The target was a flavodoxin from Bacteroidales, a member of a family of small flavin-carrying electron transfer proteins. The site combined an exposed helix, bearing both hydrophobic and charged side chains, with neighbouring loops rich in aromatic and polar groups.

Target sequence: MTQSNNNTMNKIVIFFSHAGDNYSVGNIEVGNTKIVADYISEITGADQYEIVTHKYDGMAYMPLIDLAKKEAADGELPPYEGAAPDLSKYDTVFIGGPVWWGTYPQVMFTLFKDIDLTGKTVIPFTTHEGSGLANCVSDMKKAFPKASVTKAFSIYGHEVRSEKVKVERWLKSL

Starting 66-residue minibinder: QKNGSKLSEAEMEELRKIIRERFKEKGLPQKLAEMMAEYLKELGLTYSEAIEYFKDFFKGFWDVQN

Predicted complex (target, then binder):
Amino acid sequence: MTQSNNNTMNKIVIFFSHAGDNYSVGNIEVGNTKIVADYISEITGADQYEIVTHKYDGMAYMPLIDLAKKEAADGELPPYEGAAPDLSKYDTVFIGGPVWWGTYPQVMFTLFKDIDLTGKTVIPFTTHEGSGLANCVSDMKKAFPKASVTKAFSIYGHEVRSEKVKVERWLKSL
Amino acid sequence: QKNGSKLSEAEMEELRKIIRERFKEKGLPQKLAEMMAEYLKELGLTYSEAIEYFKDFFKGFWDVQN
């Protein structure tokens, strides 16, 4: 009862996901990272917090990747919408996003400066098309040196809808 | 692009060929190779500038997605 209840009530998925034009599937309404976040919530009962920005709204794909490259190179911390999440009731935090130029999108690092994960279990995940985890785990550990960063997962963005079993297997191994 | 392309037809064809080959090596869609070639053309780059830009771009651009 209490252990099972704690697992369903004490987990949150924090994620960034971009919907729109994508070279692999055309214009998509639900981003690949959100699909993974939804699987995590379905399987574990985790709450969700989506990092929202309007900076990329309506951008064609090539200008977007060019802008993302500049943000990463400059270490820009673009703003996100709304208030940072209250994480006081969670002991397990899944954090995920696409890999943009070797790490998470810079807007995620903006949020990271606004939250405290001291003493929490942090489980990173990525969607990608060849870079796997890239530098995301090392950058997560730099951002949250007092968190327990463990059990990171990566999945090809083009596989998220057909390979749910990979997510299920990962989550069962935790 | 405001100024039009600085790429000749021959240079553009060679650029497309290089991009298609690299995309094929990574298993990336040829449609995306065409989109990248047109984007580089629209930037108003010379041929050597476009090749240099592409090499830097190709280090990780395919991950930039949803």

The binder's second and third helices initially lay against the target helix from Y61 to K69, flanked by target Y23 and W101. Its C-terminal tail ran into the loops around target H18, W100 and E129. All structures and effects on binding described here were computed, not measured.

## Mutant 1: F57L

With F57L in its third helix, the binder was predicted to bind more tightly. Phenylalanine had touched target I65, D66, K69 and W101, and leucine kept only D66 and W101. However, binder M35, Y53 and F61 gained packing against the target helix, so the smaller side chain may have let its neighbours settle closer. This mutant became the incumbent.

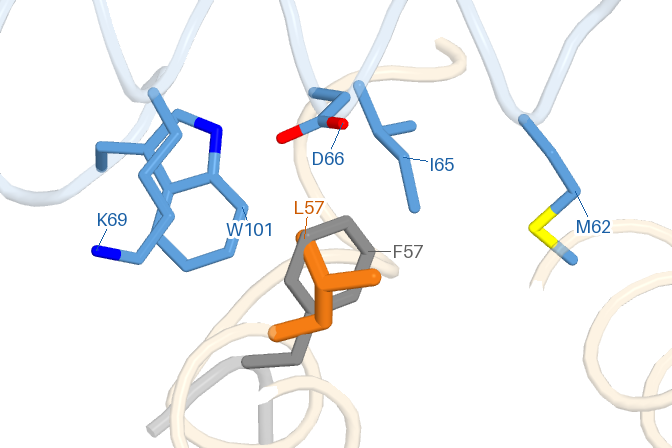
F57L beside target I65, D66, K69 and W101, with the old side chain gray, the new one orange and target residues blue. Only one of the repeated predictions is pictured each time, with dashes for its possible hydrogen bonds; the description keeps to bonds found in a majority of the models.

## Mutant 2: V64L

The tail substitution V64L gave a mutant predicted to bind more weakly than the incumbent. Leucine added a backbone hydrogen bond to target Y61 and stayed against target I65 and W100, but lost valine's contact with W101. Compact valine probably fitted better beside the two tryptophans.

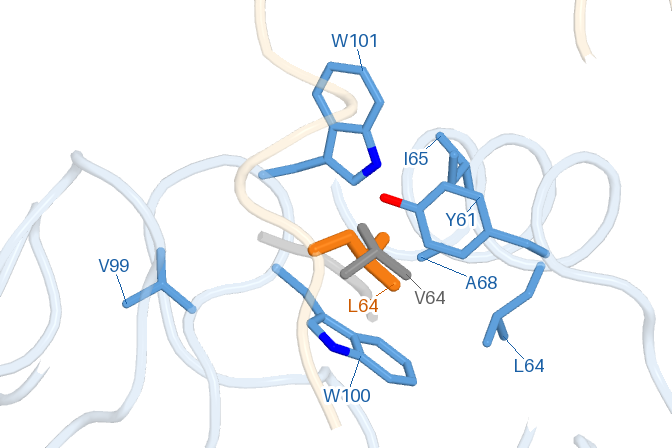
V64L among target Y61, I65, W100 and W101.

## Mutant 3: M36V

M36V, in the second helix, was predicted to bind more weakly. Valine still reached target M62, but binder L32 lost that residue and binder L57 lost target D66. The longer, more flexible methionine may have supported the surrounding packing.

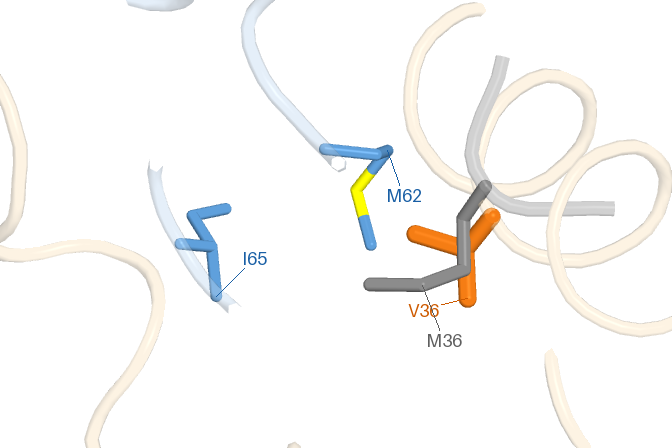
M36V near target M62 and I65.

## Mutant 4: L57Y

The third-helix mutant L57Y was predicted to bind more weakly. Leucine had rested on target D66 and W101, whereas the tyrosine complex could not be modelled reliably. Crowding by the ring was plausible, but there were no dependable contacts to confirm it.

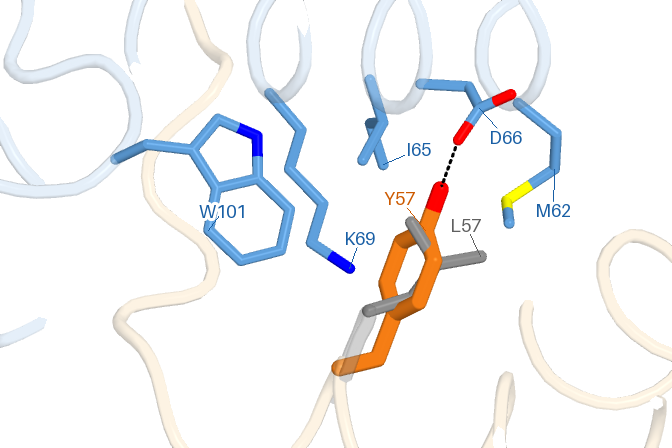
L57Y with target I65, D66, K69 and W101.

## Mutant 5: Y39R

After Y39R in the second helix, the design was predicted to bind far more weakly. Tyrosine had covered target M62 and P63 while hydrogen bonding to D66. Arginine could in principle pair with that aspartate, but no trustworthy pose emerged, so loss of the ring's packing was only a likely cause.

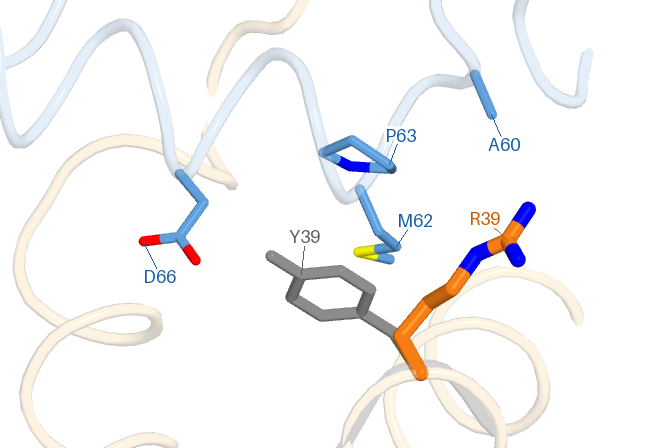
Y39R overlaid on the earlier design's pose, with target M62, P63 and D66.

## Mutant 6: D63M

D63M, in the tail, was predicted to bind more weakly. Aspartate had hydrogen bonded to target S131 and the backbone of E129 and G130. Methionine merely grazed this region, and binder F61 and W62 each lost packing. A carboxylate can accept hydrogen bonds from a loop's amides and hydroxyls, a role that methionine presumably could not fill.

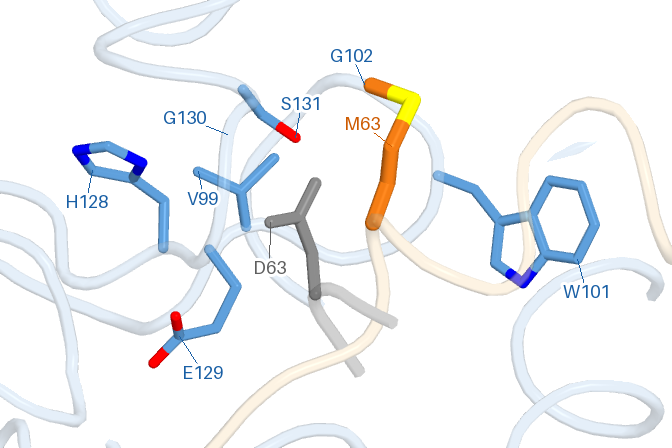
D63M beside target W101, E129, G130 and S131.

## Mutant 7: Q65N

Shortened by one methylene in a tail side chain, the Q65N mutant was predicted to bind more tightly. Glutamine had made only glancing contacts in the incumbent. Asparagine hydrogen bonded to target N32, T127 and the H128 backbone and nestled against P98, while its own backbone bonded to target V99 and W100.

The shorter amide apparently fitted this polar recess well enough to outweigh binder F61 leaving target Y61 and I65. Q65N was carried forward alongside F57L.

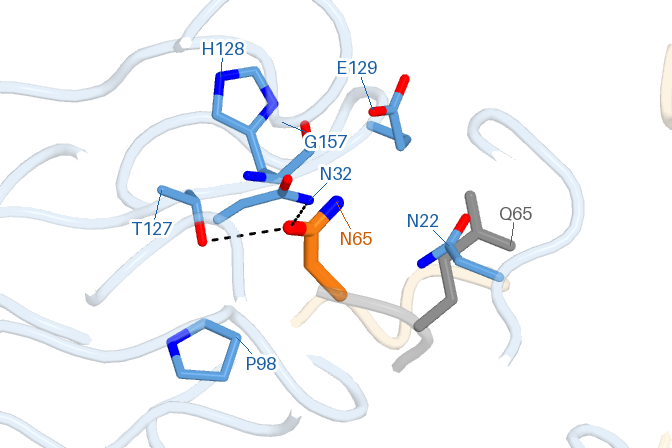
Q65N among target N32, P98, T127 and H128.

## Mutant 8: Y53W

Y53W, in the third helix, was predicted to bind much more weakly. Tyrosine had hydrogen bonded to target D66 and K70. Tryptophan is bulkier and lacks the hydroxyl, either of which could have mattered, but the mutant's placement was too uncertain to tell.

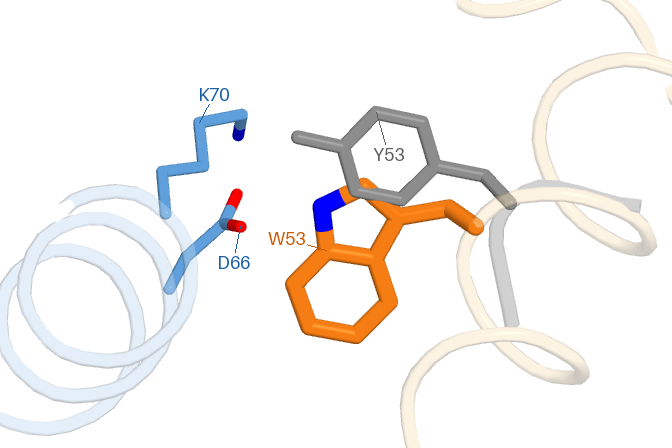
Y53W superimposed on the earlier design's pose, with target D66 and K70.

## Mutant 9: F61M

With F61M in the tail, the binder was predicted to bind more weakly. In this incumbent the ring lay on target G130 and S131, whereas methionine only brushed S131. Binder P29 and L32 also lost target Y23. New contacts with target V25 and a salt bridge to target K69 evidently did not compensate.

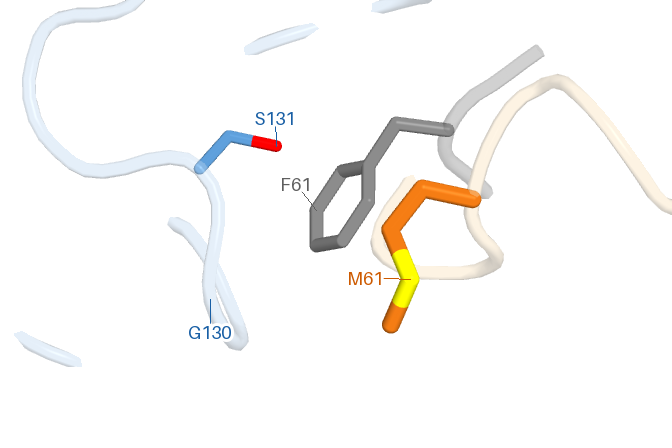
F61M next to target G130 and S131.

## Mutant 10: M35D

The second-helix mutant M35D was predicted to bind more tightly. Methionine had leaned on target Y61 and M62, and aspartate hardly reached M62, so the local contacts did not explain the gain. The benefit may have been indirect, since binder F61 returned to target Y61 with packing and a backbone hydrogen bond, and binder L28 regained target Y23. M35D joined the incumbent.

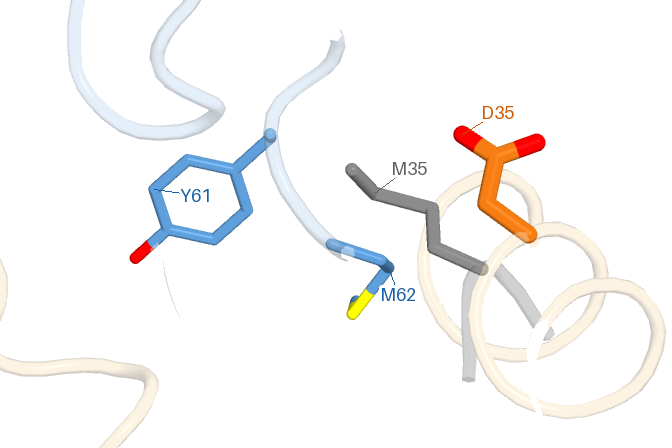
M35D with target Y61 and M62.

## Mutant 11: Y53K

Y53K, in the third helix, was predicted to bind about as tightly as the incumbent. Lysine replaced tyrosine's hydrogen bond and packing at target D66 with a salt bridge, while some contacts shifted elsewhere. Either kind of polar partner seemed to satisfy the aspartate. The incumbent kept its tyrosine.

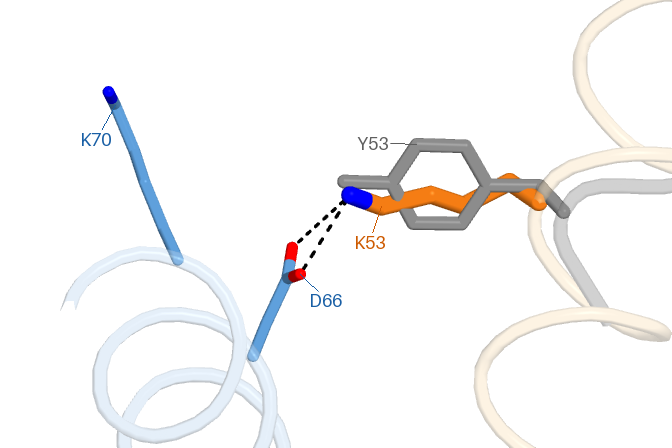
Y53K near target D66 and K70.

## Mutant 12: L28Q

Placing L28Q in the loop before the second helix gave a design predicted to bind far more weakly. Glutamine still touched target Y23, but binder P29 lost that ring and binder L32 lost target Y61 and M62. Leucine probably held together a hydrophobic cluster that a polar amide could not maintain.

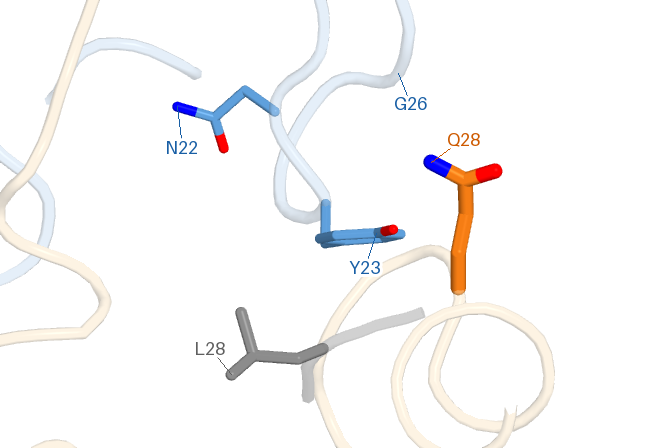
L28Q by target N22, Y23 and G26, with the old binder laid onto the new pose.

## Mutant 13: F61W

The tail mutant F61W was predicted to bind much more weakly. Phenylalanine now sat among target Y61, M62, I65 and W101. Tryptophan instead lay on target G130 and S131, hydrogen bonding to the serine, and the tail lost backbone bonds to target N22 and Y23. The indole may have been too large for the hydrophobic patch.

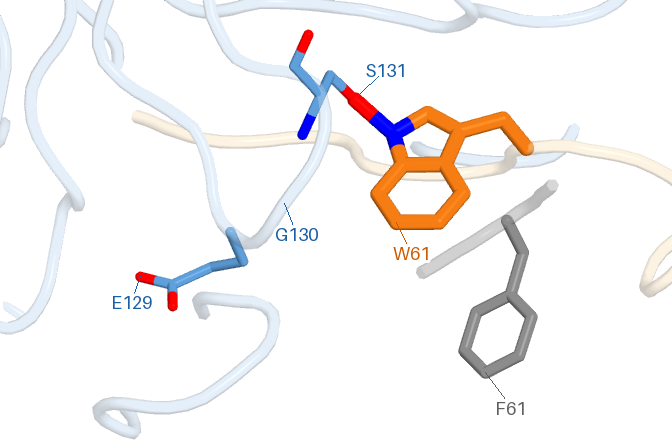
F61W by target E129, G130 and S131, with the old binder overlaid on the new pose.

## Mutant 14: D56Q

With D56Q in the third helix, the design was predicted to bind more weakly. Aspartate had only skimmed target K69 and W101. In the mutant, the binder backbone at 56, 57 and 59 bonded to target K69, but binder L57 left target W101 and binder F61 left target Y61. The added hydrogen bonds seemed a poor trade for that packing.

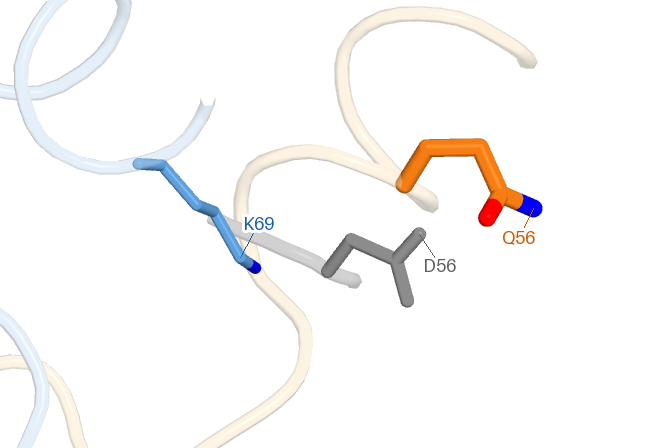
D56Q beside target K69.

## Mutant 15: L32I

L32I, in the second helix, was predicted to bind more weakly. Leucine had spanned target Y23, Y61 and M62, and isoleucine kept the tyrosines but missed M62. Because the two isomers are similarly hydrophobic, the position of the branch was the likely problem.

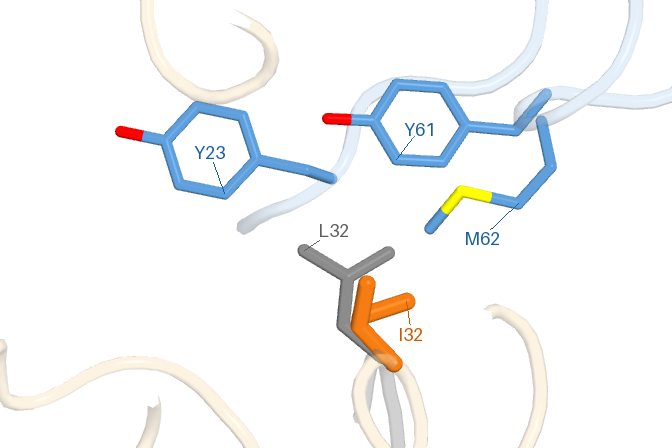
L32I among target Y23, Y61 and M62.

## Mutant 16: L32Q

At the same position, L32Q was predicted to bind far more weakly. Glutamine touched target Y23 and hydrogen bonded to its backbone, but gave up both Y61 and M62. Binder L57 and F61 also lost packing. Together with L32I, this suggested that position 32 needed to form a nonpolar bridge between the target's loop and helix.

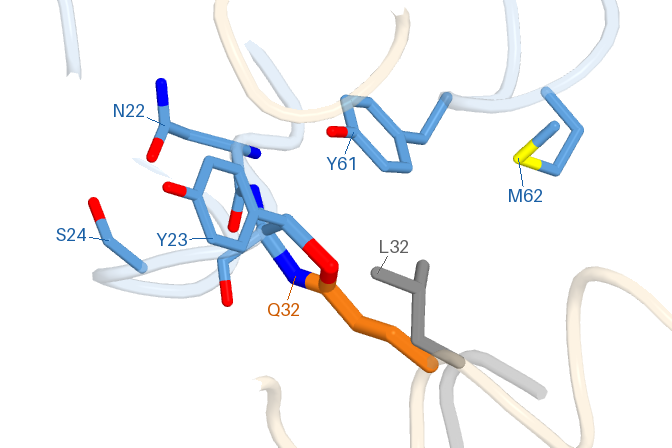
L32Q with target Y23, Y61 and M62.

## Mutant 17: N65I

The tail substitution N65I produced a binder predicted to bind much more weakly. Asparagine's hydrogen bonds to target N32, T127, H128 and E129 disappeared, and isoleucine rested only on target Y61. Neighbouring tail residues lost backbone bonds to target S17, N22 and Y23, suggesting that the amide had anchored much of the tail.

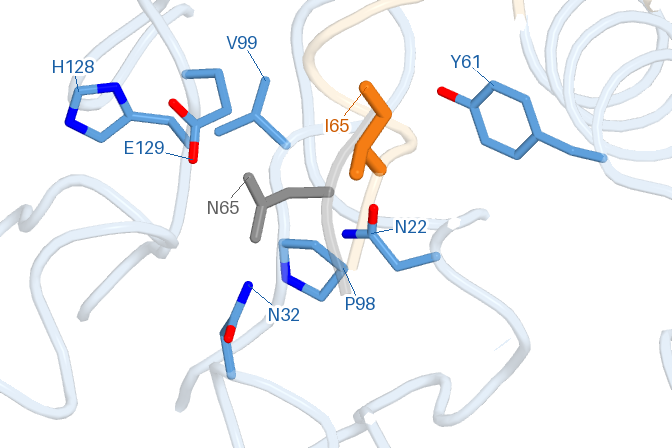
N65I amid target N32, Y61, P98, H128 and E129.

## Mutant 18: D35L

D35L, in the second helix, was predicted to bind far more weakly. Both side chains scarcely met target M62, so direct contacts offered no explanation. The tail did lose backbone bonds to target N22 and Y23. As with methionine, a hydrophobic residue here may have favored a different seating of the tail.

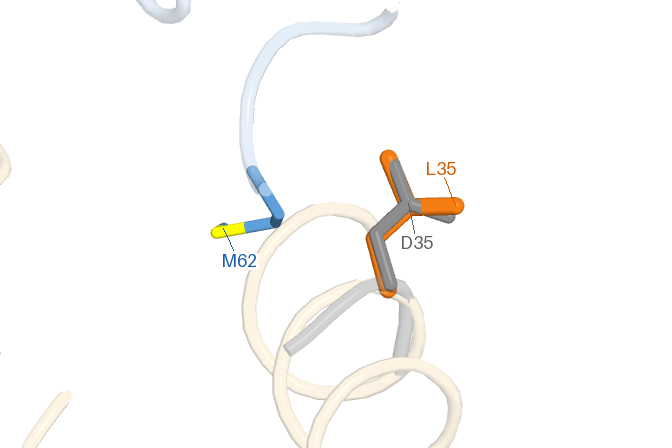
D35L next to target M62.

## Mutant 19: L57F

Restoring the original third-helix residue with L57F gave a mutant predicted to bind much more weakly. Phenylalanine kept target I65 and W101 but lost D66, and binder F61 came away from target Y61 and M62. This agreed with the earlier substitutions at 57, where an aromatic ring seemed to fit less well than leucine.

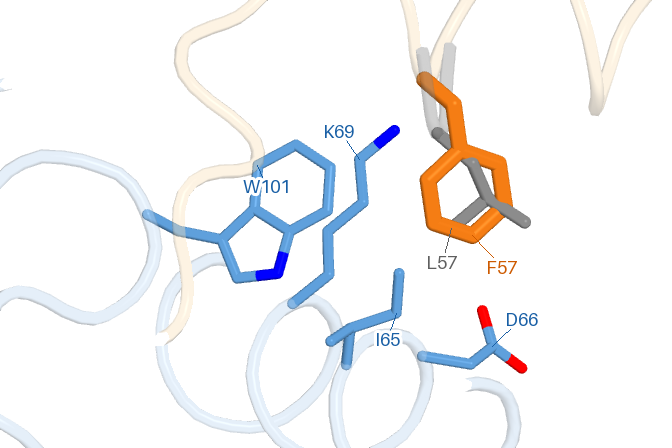
L57F among target I65, D66, K69 and W101.

## What this target wanted

The best design was mutant 10, carrying F57L, Q65N and M35D. It was predicted to bind far more tightly than the starting binder, with a confidently modelled interface.

Final sequence: QKNGSKLSEAEMEELRKIIRERFKEKGLPQKLAEDMAEYLKELGLTYSEAIEYFKDLFKGFWDVNN

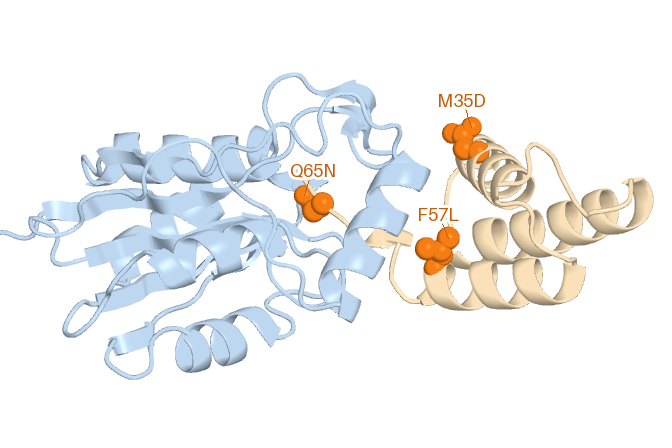
The whole final complex, with the target pale blue, the binder pale orange and the side chains changed from the start as orange spheres.

The predictions favored a closely fitted hydrophobic surface across target Y23, Y61, M62, I65 and W101. On the binder, that meant leucines at 28, 32 and 57, methionine at 36, phenylalanine at 61 and valine at 64. Beside target D66, they favored tyrosine at binder position 39 and accepted either tyrosine or lysine at 53.

The target's polar loops were best matched by short polar side chains: binder D63 against target E129 to S131, and binder N65 in the recess around target N32 and T127. Aspartate was also preferred at binder positions 35 and 56, despite making little direct contact.

The predictions argued against larger aromatics at binder positions 53, 57 and 61, polar replacements for the leucines at 28 and 32, arginine at 39, and hydrophobic residues at 35, 63 and 65. Even conservative swaps such as L32I and V64L weakened predicted binding, and several mutants that gained a hydrogen bond while losing hydrophobic packing fared worse.